# Fitting an antibody to a helix of a DUF2007 protein

How does an antibody hold a helix whose surface mixes charged, polar and hydrophobic side chains? This site on a DUF2007 domain-containing protein from Cyanobacteriota poses that problem: covering nonpolar surface also takes water away from polar groups, which then need new partners.

Target sequence: METKEKIEFAGLPLAVYREIAAHLRQVEGVEVDLIPQSSPQFDYNQSQIGGLWMSWTLNASSKSRQRVKQILAYYQAKLL

Starting antibody Fv: VH: QVQLVQSGAEVKKPGASVKVSCKASGYTYTEVFTNWVRQATGQGLEWMGWMDFNEGITGYAQKFQGRVTMTRNTSISTAYMELSSLRSEDTAVYYCARSIIIRRGGGLTLVEVWGQGTTVTVSS VL: QSVLTQPPSVSAAPGQKVTISCSGSSSNIGSEPIYWYQQLPGTAPKLLIFSNNKRPSGIPDRFSGSKSGTSATLGITGLQTGDEADYYCGTYLLKPTLSWVFGGGTKLTVL

The predicted pose of the binder on its target:
């Protein structure tokens, strides 16, 4: 059974989550889904997305894992 | 407070290898990236590579590809950098720098900490 | 050569103001957050400015940062003899692979 990983950055807008997802989807062997905000009420001060689900396919490689870590480290550095 | 303590100074001959350690104390983390940066006397900072501490996944600067190996021992919160086939131009102070994610006020934030440096001298 | 260019040295008297420039391109300064580091003699570098213009806790407000186009500037007012150090600009680049890039450094002398 394939295990999904949750990727969560507090306070990021939808556009940034879409940017992260776009980078991750370009990596061979990586699939990404946006996690919808579970609250029924919209809040302009918070992201409409609760995070990302990421999973690995059969053609994921060590190079793919390295690239994912690069992307996440890059966006984590921007959270300063 | 997180502190990074590096191993002591090393004197090596050309062709040898050196392994520098960098131990973190004071905090437990879920995500940590370790960078290694060196500085020859009177010179600027030169990035060598990064390592994801949890999984040990690395990326090396092209200049050091093939000569550098970065590893860790998670049980003692220690990162290592090994540089092989040493030359006189590898004489430098070697720094570890860790990016540490901490939970602050309901969110995550990144904090950057540097070790004290390790002098490596390569001479015949 | 460094992709980020800094003057090799600057100097000013105690109490005065100095600026240190960091010149790059659209692919680095033009698109990425810029960081500044202070390296006091005989010590490791210390983060001074992050995200172009923000100060970590404990850094006095006489240190400031700014960015315009492909150039970034560190400003220091009320110079003290203890500010005598090397100063580096830096950034993270994602493409082609993740790298950490530094300027060549600027030696500040307080006369």
């Amino acid at each position: 059974m394939e295990t999904k990983e949750k990727i969560e950055f507090a306070g990021l807008p939808l556009a940034v989550y879409r940017e992260i997802a776009a980078h991750l989807r370009q990596v061979e062997g990586v699939e990404v889904d946006l996690i919808p905000q579970s609250s029924p009420q919209f809040d302009y001060n918070q992201s409409q997305i609760g995070g990302l689900w990421m999973s690995w396919t059969l053609n994921a490689s060590s190079k793919s894992r390295q690239r994912v870590k690069q992307i996440l480290a890059y966006y984590q550095a921007k959270l300063l | 407070q997180v502190q990074l303590v590096q191993s002591g100074a090393e004197v090596k001959k050309p062709g040898a290898s050196v392994k520098v350690s960098c131990k973190a104390s004071g905090y437990t983390y879920t995500e940590v990236f370790t960078n290694w940066v060196r500085q020859a006397t009177g010179q600027g900072l030169e990035w060598m590579g990064w390592m994801d501490f949890n999984e040990g996944i690395t990326g090396y600067a092209q200049k050091f590809q093939g000569r550098v190996t970065m590893t860790r021992n998670t049980s003692i919160s220690t990162a290592y950098m090994e540089l092989s086939s040493l030359r006189s131009e590898d004489t430098a102070v070697y720094y570890c720098a860790r990016s540490i994610i901490i939970r602050r006020g309901g969110g995550l934030t990144l904090v950057e900490v540097w070790g004290q440096g390790t002098t490596v001298t390569v001479s015949s | 050569q460094s992709v980020l260019t800094q003057p090799p040295s600057v100097s000013a008297a105690p109490g005065q103001k100095v600026t240190i420039s960091c010149s790059g391109s659209s692919s680095n300064i033009g698109s990425e957050p810029i960081y500044w580091y202070q390296q006091l003699p005989g010590t490791a570098p210390k983060l001074l400015i992050f995200s172009n213009n923000k100060r970590p806790s404990g850094i006095p407000d006489r240190f400031s940062g700014s960015k315009s186009g492909t150039s970034a500037t560190l400003g220091i007012t009320g110079l003290q003899t203890g500010d005598e150090a090397d100063y580096y600009c830096g950034t993270y680049l994602l493409k082609p692979t993740l790298s950490w890039v530094f300027g060549g450094g600027t030696k500040l002398t307080v006369l």

Heavy- and light-chain residues carry the prefixes H: and L:, and target residues carry none. Numbering is sequential along each chain. All structures and binding outcomes here come from computed models of the complex and assessments of their interfaces, not from measurements. Each candidate is made from the best design so far, called the parent, and compared with it. The starting Fv is the parent until a candidate replaces it.

## Along the helix and beside it

Hypothetically, would H:p.Phe33Tyr with H:p.Ile57Thr make predicted binding worse or better?

Prediction: Worse. In the parent, H:Phe33 rests on Ala73, and H:Ile57 lies against Gln66 and Lys69. Both mutations add a hydroxyl to a nonpolar contact, which may be the cost. The candidate cannot be placed reliably on the target, so its own contacts are unknown.

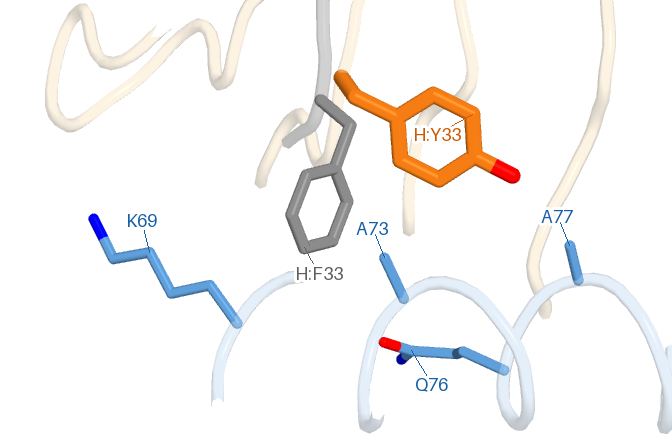
H:p.Phe33Tyr near Lys69, Ala73 and Gln76, with the old side chain gray, the new one orange and target residues blue. The close-ups each come from a single predicted structure, whose polar contacts are dashed; the text counts only contacts that most of the models share.

Do H:p.Leu108Phe and L:p.Thr97His render the modelled antibody less effective at binding?

Prediction: Yes, less effective. H:Leu108 only grazes Ala10, as L:Thr97 does Arg67 and Gln70. With rings at both positions, no dependable binding geometry emerges, a loss these slight contacts do not explain.

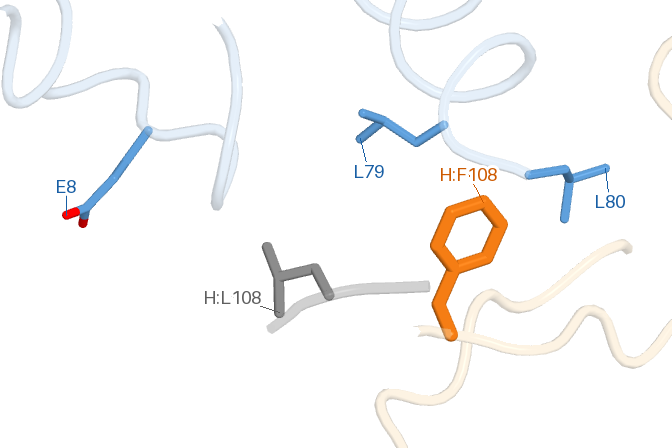
H:p.Leu108Phe overlaid on the parent's pose, with Glu8, Leu79 and Leu80.

Is the H:p.Glu55Tyr candidate expected to be affinity-enhancing, affinity-reducing or neutral?

Prediction: Affinity-reducing. H:Glu55 in CDR-H2 lies against Lys69 and forms a salt bridge with it, although the like-charged Glu5 is close. Tyrosine removes the charge and leaves the docking uncertain, suggesting that the salt bridge outweighs the repulsion.

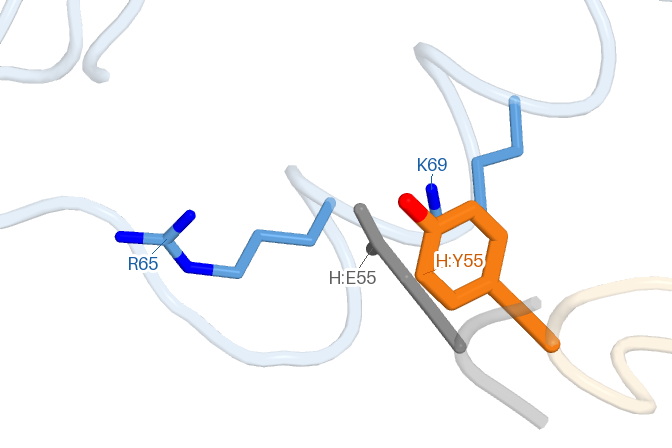
H:p.Glu55Tyr beside Arg65 and Lys69.

Is the L:p.Glu32Phe candidate predicted to bind more tightly than the parent?

Prediction: No, less tightly. L:Glu32 in CDR-L1 touches Tyr74 and hydrogen-bonds to it. Phenylalanine cannot keep that bond, which may be why the candidate finds no convincing fit.

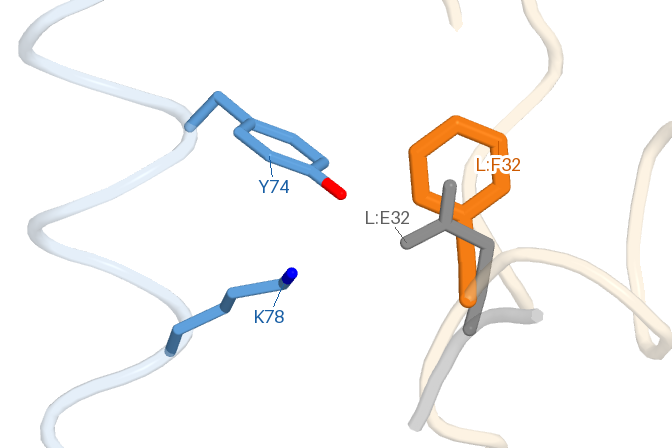
L:p.Glu32Phe overlaid on the parent's pose, with Tyr74 and Lys78.

## CDR-L3 and CDR-H1

Suppose L:p.Lys95Ser and L:p.Leu98Thr were present. Would the modelled antibody become a poorer binder?

Prediction: Yes, a poorer one. L:Lys95 merely brushes His23 and Arg67, whereas L:Leu98 covers Gln70 and Tyr74 and makes a backbone hydrogen bond to Gln70. The new contacts are unresolved, but the shorter, more polar threonine plausibly covers less of this patch.

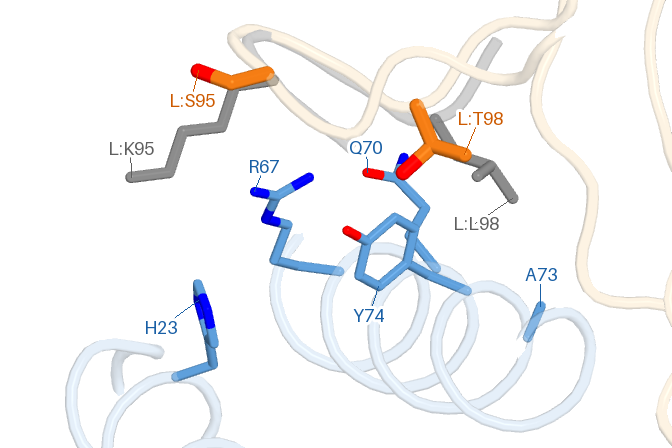
L:p.Leu98Thr and L:p.Lys95Ser overlaid on the parent's pose, with His23, Arg67, Gln70 and Tyr74.

Would L:p.Lys54Asn with L:p.Leu94Val make computed binding worse or better?

Prediction: Worse. L:Lys54 has no lasting target contact. L:Leu94 nestles among His23, Arg67, Gln70, Ile71 and Tyr74, with a backbone hydrogen bond to Arg67. Valine probably reaches less far into this hollow, though the candidate's placement is too uncertain to show it.

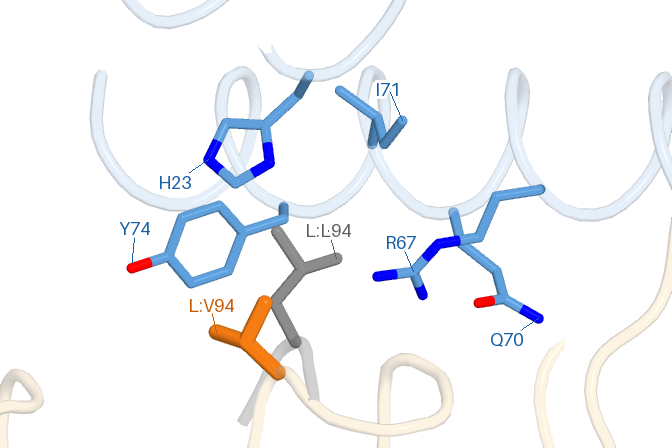
L:p.Leu94Val overlaid on the parent's pose, with His23, Arg67, Ile71 and Tyr74.

Are H:p.Leu108Gln and L:p.Leu94Gln expected to render the antibody less effective at binding?

Prediction: Yes, less effective. No trustworthy complex results. Since H:Leu108 only skims Ala10, the likelier cause is the polar amide replacing L:Leu94 against Ile71 and Tyr74.

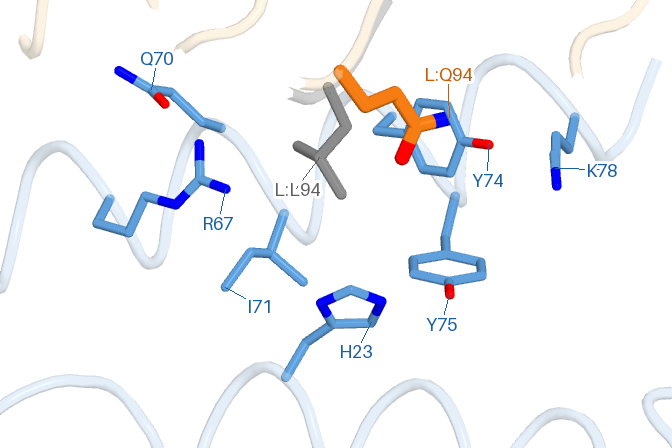
L:p.Leu94Gln overlaid on the parent's pose, with His23, Gln70, Ile71 and Tyr74.

How should H:p.Val32Asp be classified in the models: affinity-enhancing, affinity-reducing or neutral?

Prediction: Strongly affinity-enhancing. Neither valine nor aspartate at this CDR-H1 position keeps steady contact with the target. Yet H:Phe33 now reaches Leu72, and H:Ser99 gains backbone and side-chain hydrogen bonds to Gln76. The effect appears indirect, perhaps through a change in how the heavy-chain loops sit. This candidate becomes the parent.

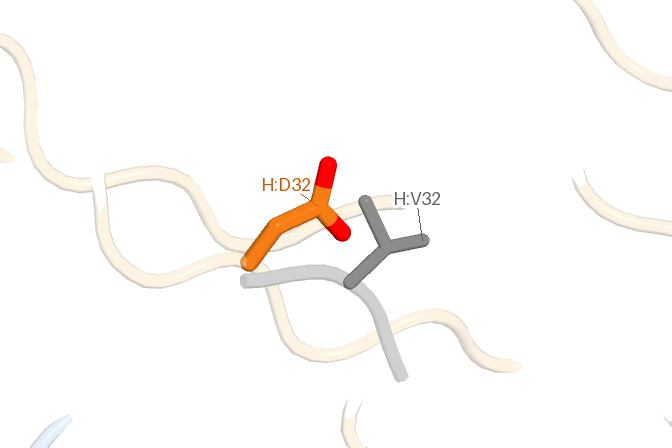
H:p.Val32Asp, with no target residue near enough to draw.

Is a candidate with H:p.Glu31Asp and L:p.Leu94Phe computed to bind more tightly than the parent?

Prediction: No, far less tightly. H:Glu31 has only a glancing contact with Gln76, while L:Leu94 occupies the hollow beside Ile71. A rigid phenyl ring may be too bulky there, but the docking is unreliable and the two mutations are not separated.

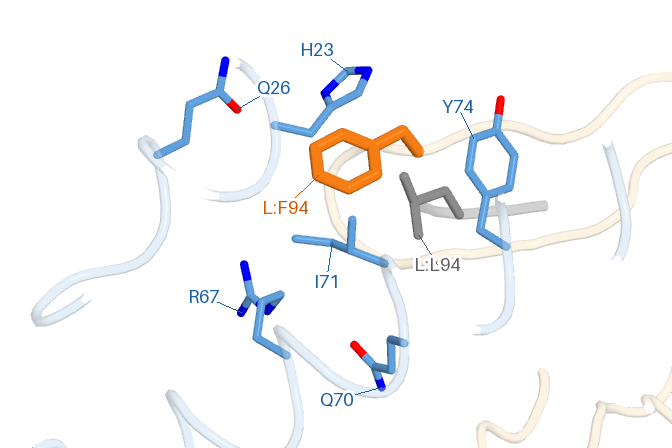
L:p.Leu94Phe among His23, Arg67, Gln70, Ile71 and Tyr74.

## The CDR3 loops, their neighbours and the target's ends

Suppose H:p.Leu108Ser and H:p.Leu110Ser were present. Would a poorer binder be expected?

Prediction: No, a better one. In this parent, H:Leu108 leans on Glu8, and H:Leu110 on Gln76, Leu79 and Leu80. H:Ser108 only brushes Ala10, and H:Ser110 keeps faint contact with the leucine's partners. Meanwhile H:Arg103 gains a hydrogen bond to the Glu8 backbone, and L:Leu47 meets Leu80. Smaller side chains may let these neighbours settle closer. Both serines pass into the new parent.

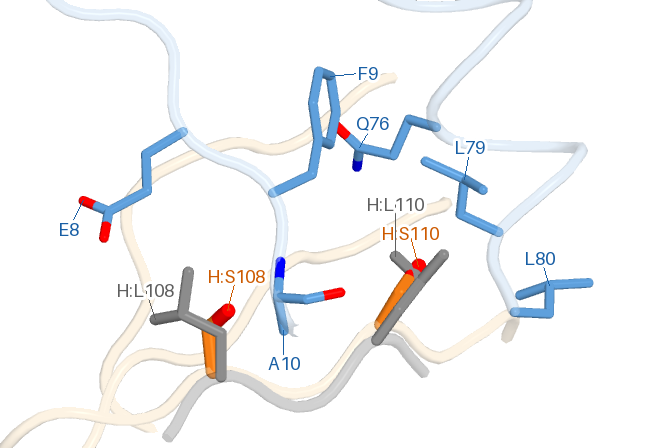
H:p.Leu110Ser and H:p.Leu108Ser with Glu8, Ala10, Gln76, Leu79 and Leu80.

Hypothetically, would H:p.Val111Thr with L:p.Phe50Tyr worsen or improve predicted binding?

Prediction: It would be far worse. The framework residue L:Phe50 presses against Leu80, which H:Val111 also grazes. Extra hydroxyls may suit this nonpolar spot poorly, although the candidate has no well-defined position to inspect.

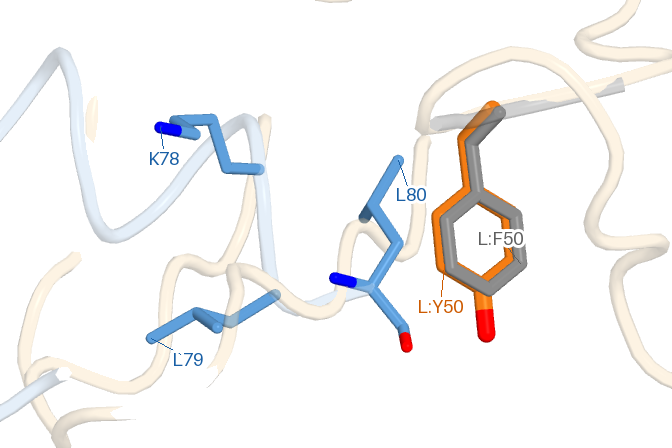
L:p.Phe50Tyr overlaid on the parent's pose, with Lys78, Leu79 and Leu80.

Do L:p.Pro96Phe and L:p.Thr97Ala render the modelled antibody less effective at binding?

Prediction: Yes, much less effective. The backbone hydrogen bond from L:Pro96 to Arg67 disappears, and phenylalanine finds no stable contact. L:Thr97 brushes Arg67 and Gln70, but alanine only Gln70. L:Leu98 also loses its backbone bond to Gln70, and L:Tyr92 leaves Tyr74, although H:Ser110 gains a bond to the Gln76 backbone. These losses suggest a reshaped CDR-L3, possibly for want of proline's rigidity.

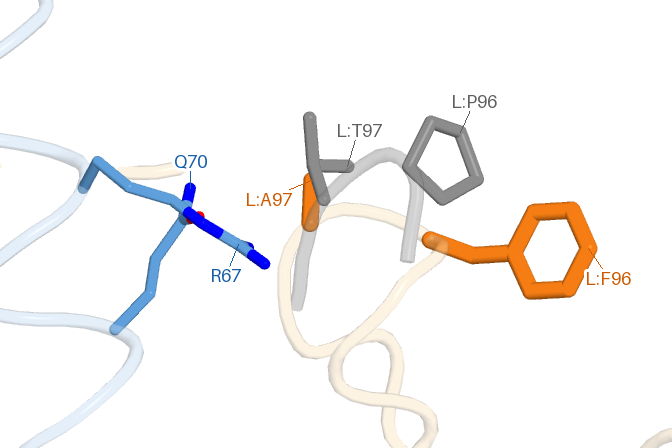
L:p.Thr97Ala and L:p.Pro96Phe beside Arg67 and Gln70.

Is H:p.Ser99Thr with H:p.Arg103Glu predicted to be affinity-enhancing, affinity-reducing or neutral?

Prediction: Affinity-reducing. Threonine retains a hydroxyl yet loses the hydrogen bonds that H:Ser99 makes to Gln76, and H:Phe33 slips off Leu72 and Gln76. H:Glu103 gives up arginine's bond to the Glu8 backbone and has no steady partner. Crowding by the added methyl, repulsion from Glu8, or both could be responsible.

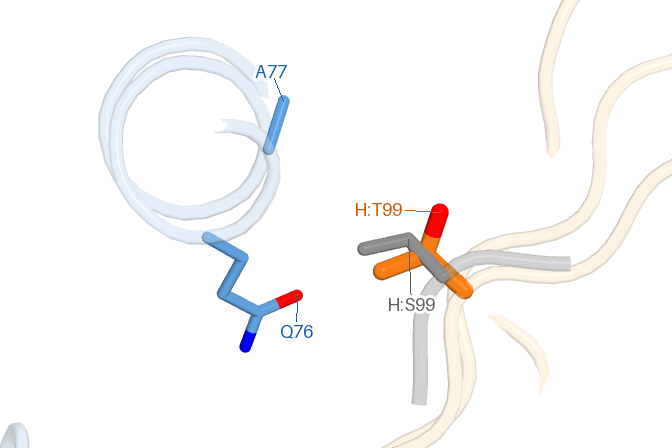
H:p.Ser99Thr beside Gln76 and Ala77.

Is a candidate with L:p.Phe50Tyr and L:p.Tyr92Ser expected to bind more tightly than the parent?

Prediction: No, far less tightly. L:Tyr92 lies across Tyr74 and Ala77, a surface serine is probably too small to cover. The complex is poorly defined, and altering L:Phe50 against Leu80 may also contribute.

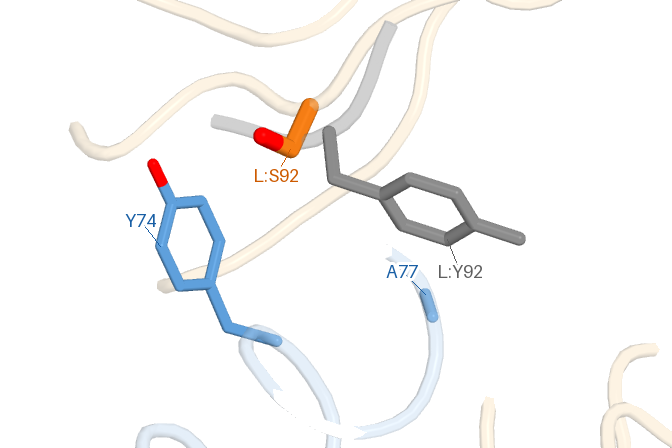
L:p.Tyr92Ser overlaid on the parent's pose, with Tyr74 and Ala77.

## Around the helix, from Gln66 to Ala77

Suppose L:p.Leu94Val and L:p.Lys95Ser were combined. Would the modelled antibody become a poorer binder?

Prediction: Yes, a much poorer one. L:Lys95 now just skims Arg67, while L:Leu94 still fills its hollow. As with the earlier candidates carrying either mutation, no reliable fit emerges. Shortening the leucine seems the likelier cause, but neither mutation is tested alone.

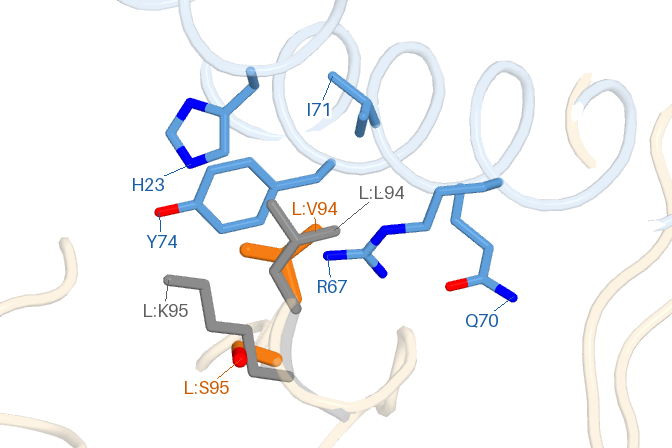
L:p.Leu94Val and L:p.Lys95Ser with His23, Arg67, Ile71 and Tyr74.

Would H:p.Glu31Arg with H:p.Ser108Leu make computed binding worse or better?

Prediction: Better. Where H:Glu31 hardly meets Gln76, arginine bonds to it through backbone and side chain, lies against Phe9 and hydrogen-bonds to the Glu8 backbone. Its length and hydrogen-bond donors seem suited to spanning helix and loop. The restored H:Leu108 covers Glu8 and Ala10, where serine only brushes Ala10, while H:Arg103 loses its bond to the Glu8 backbone. Neither mutation can take sole credit, and both are carried forward.

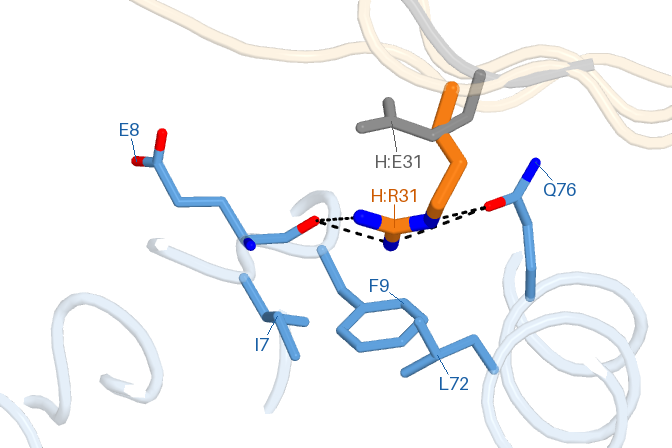
H:p.Glu31Arg with Glu8, Phe9, Leu72 and Gln76.

Are H:p.Gly59Thr and L:p.Tyr92Gly predicted to render the antibody less effective at binding?

Prediction: Yes, far less effective. Threonine adds bulk where H:Gly59 grazes Gln66, and glycine removes the L:Tyr92 ring from Tyr74 and Ala77. The candidate cannot be docked with confidence. The result echoes that of the candidate carrying L:Ser92, pointing to the lost ring without isolating it.

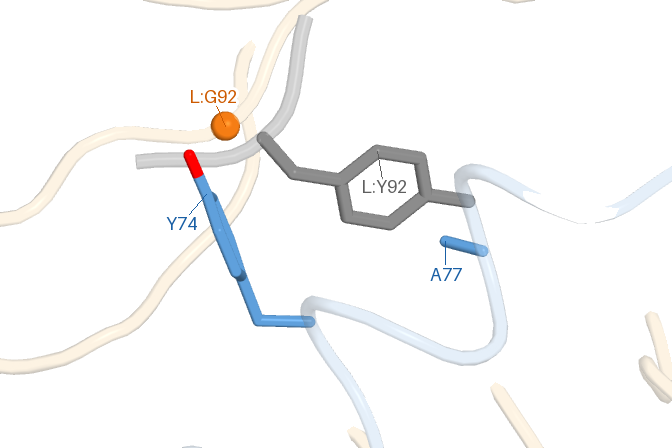
L:p.Tyr92Gly overlaid on the parent's pose, with Tyr74 and Ala77.

## The whole interface

The best design carries H:p.Glu31Arg, H:p.Val32Asp and H:p.Leu110Ser. Its interface is modelled with confidence, and it is predicted to bind far better than the starting Fv.

Best sequence: VH: QVQLVQSGAEVKKPGASVKVSCKASGYTYTRDFTNWVRQATGQGLEWMGWMDFNEGITGYAQKFQGRVTMTRNTSISTAYMELSSLRSEDTAVYYCARSIIIRRGGGLTSVEVWGQGTTVTVSS VL: QSVLTQPPSVSAAPGQKVTISCSGSSSNIGSEPIYWYQQLPGTAPKLLIFSNNKRPSGIPDRFSGSKSGTSATLGITGLQTGDEADYYCGTYLLKPTLSWVFGGGTKLTVL

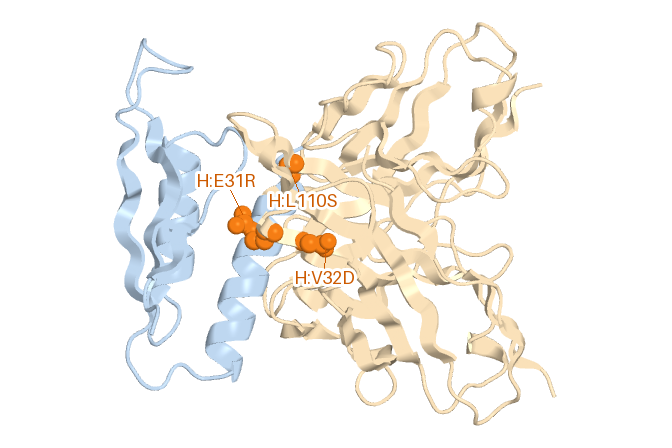
The final complex, with the target pale blue, the antibody pale orange and side chains that differ from the start as orange spheres.

On the light chain, the predictions favor closely fitted nonpolar and aromatic side chains: L:Leu94 and L:Leu98 around Gln70 and Tyr74, L:Tyr92 over Tyr74 and Ala77, and L:Phe50 against Leu80, with L:Pro96 retained in CDR-L3. This evidence comes from paired mutations. Single mutations support two acidic partners, H:Glu55 for Lys69 and L:Glu32 for Tyr74.

On the heavy chain, they favor nonpolar H:Phe33 and H:Ile57 along the helix, and hydrogen bonds to Gln76 from a small H:Ser99 and a long H:Arg31, with H:Asp32 apparently helping indirectly. In the best design, H:Arg103 also forms a salt bridge with Glu8, and a compact H:Ser110 bonds to the Leu79 backbone. The predictions argue against resizing L:Leu94, adding polar groups to the leucine and phenylalanine contacts named here, removing the L:Tyr92 ring, or trading either partnered glutamate for an aromatic residue.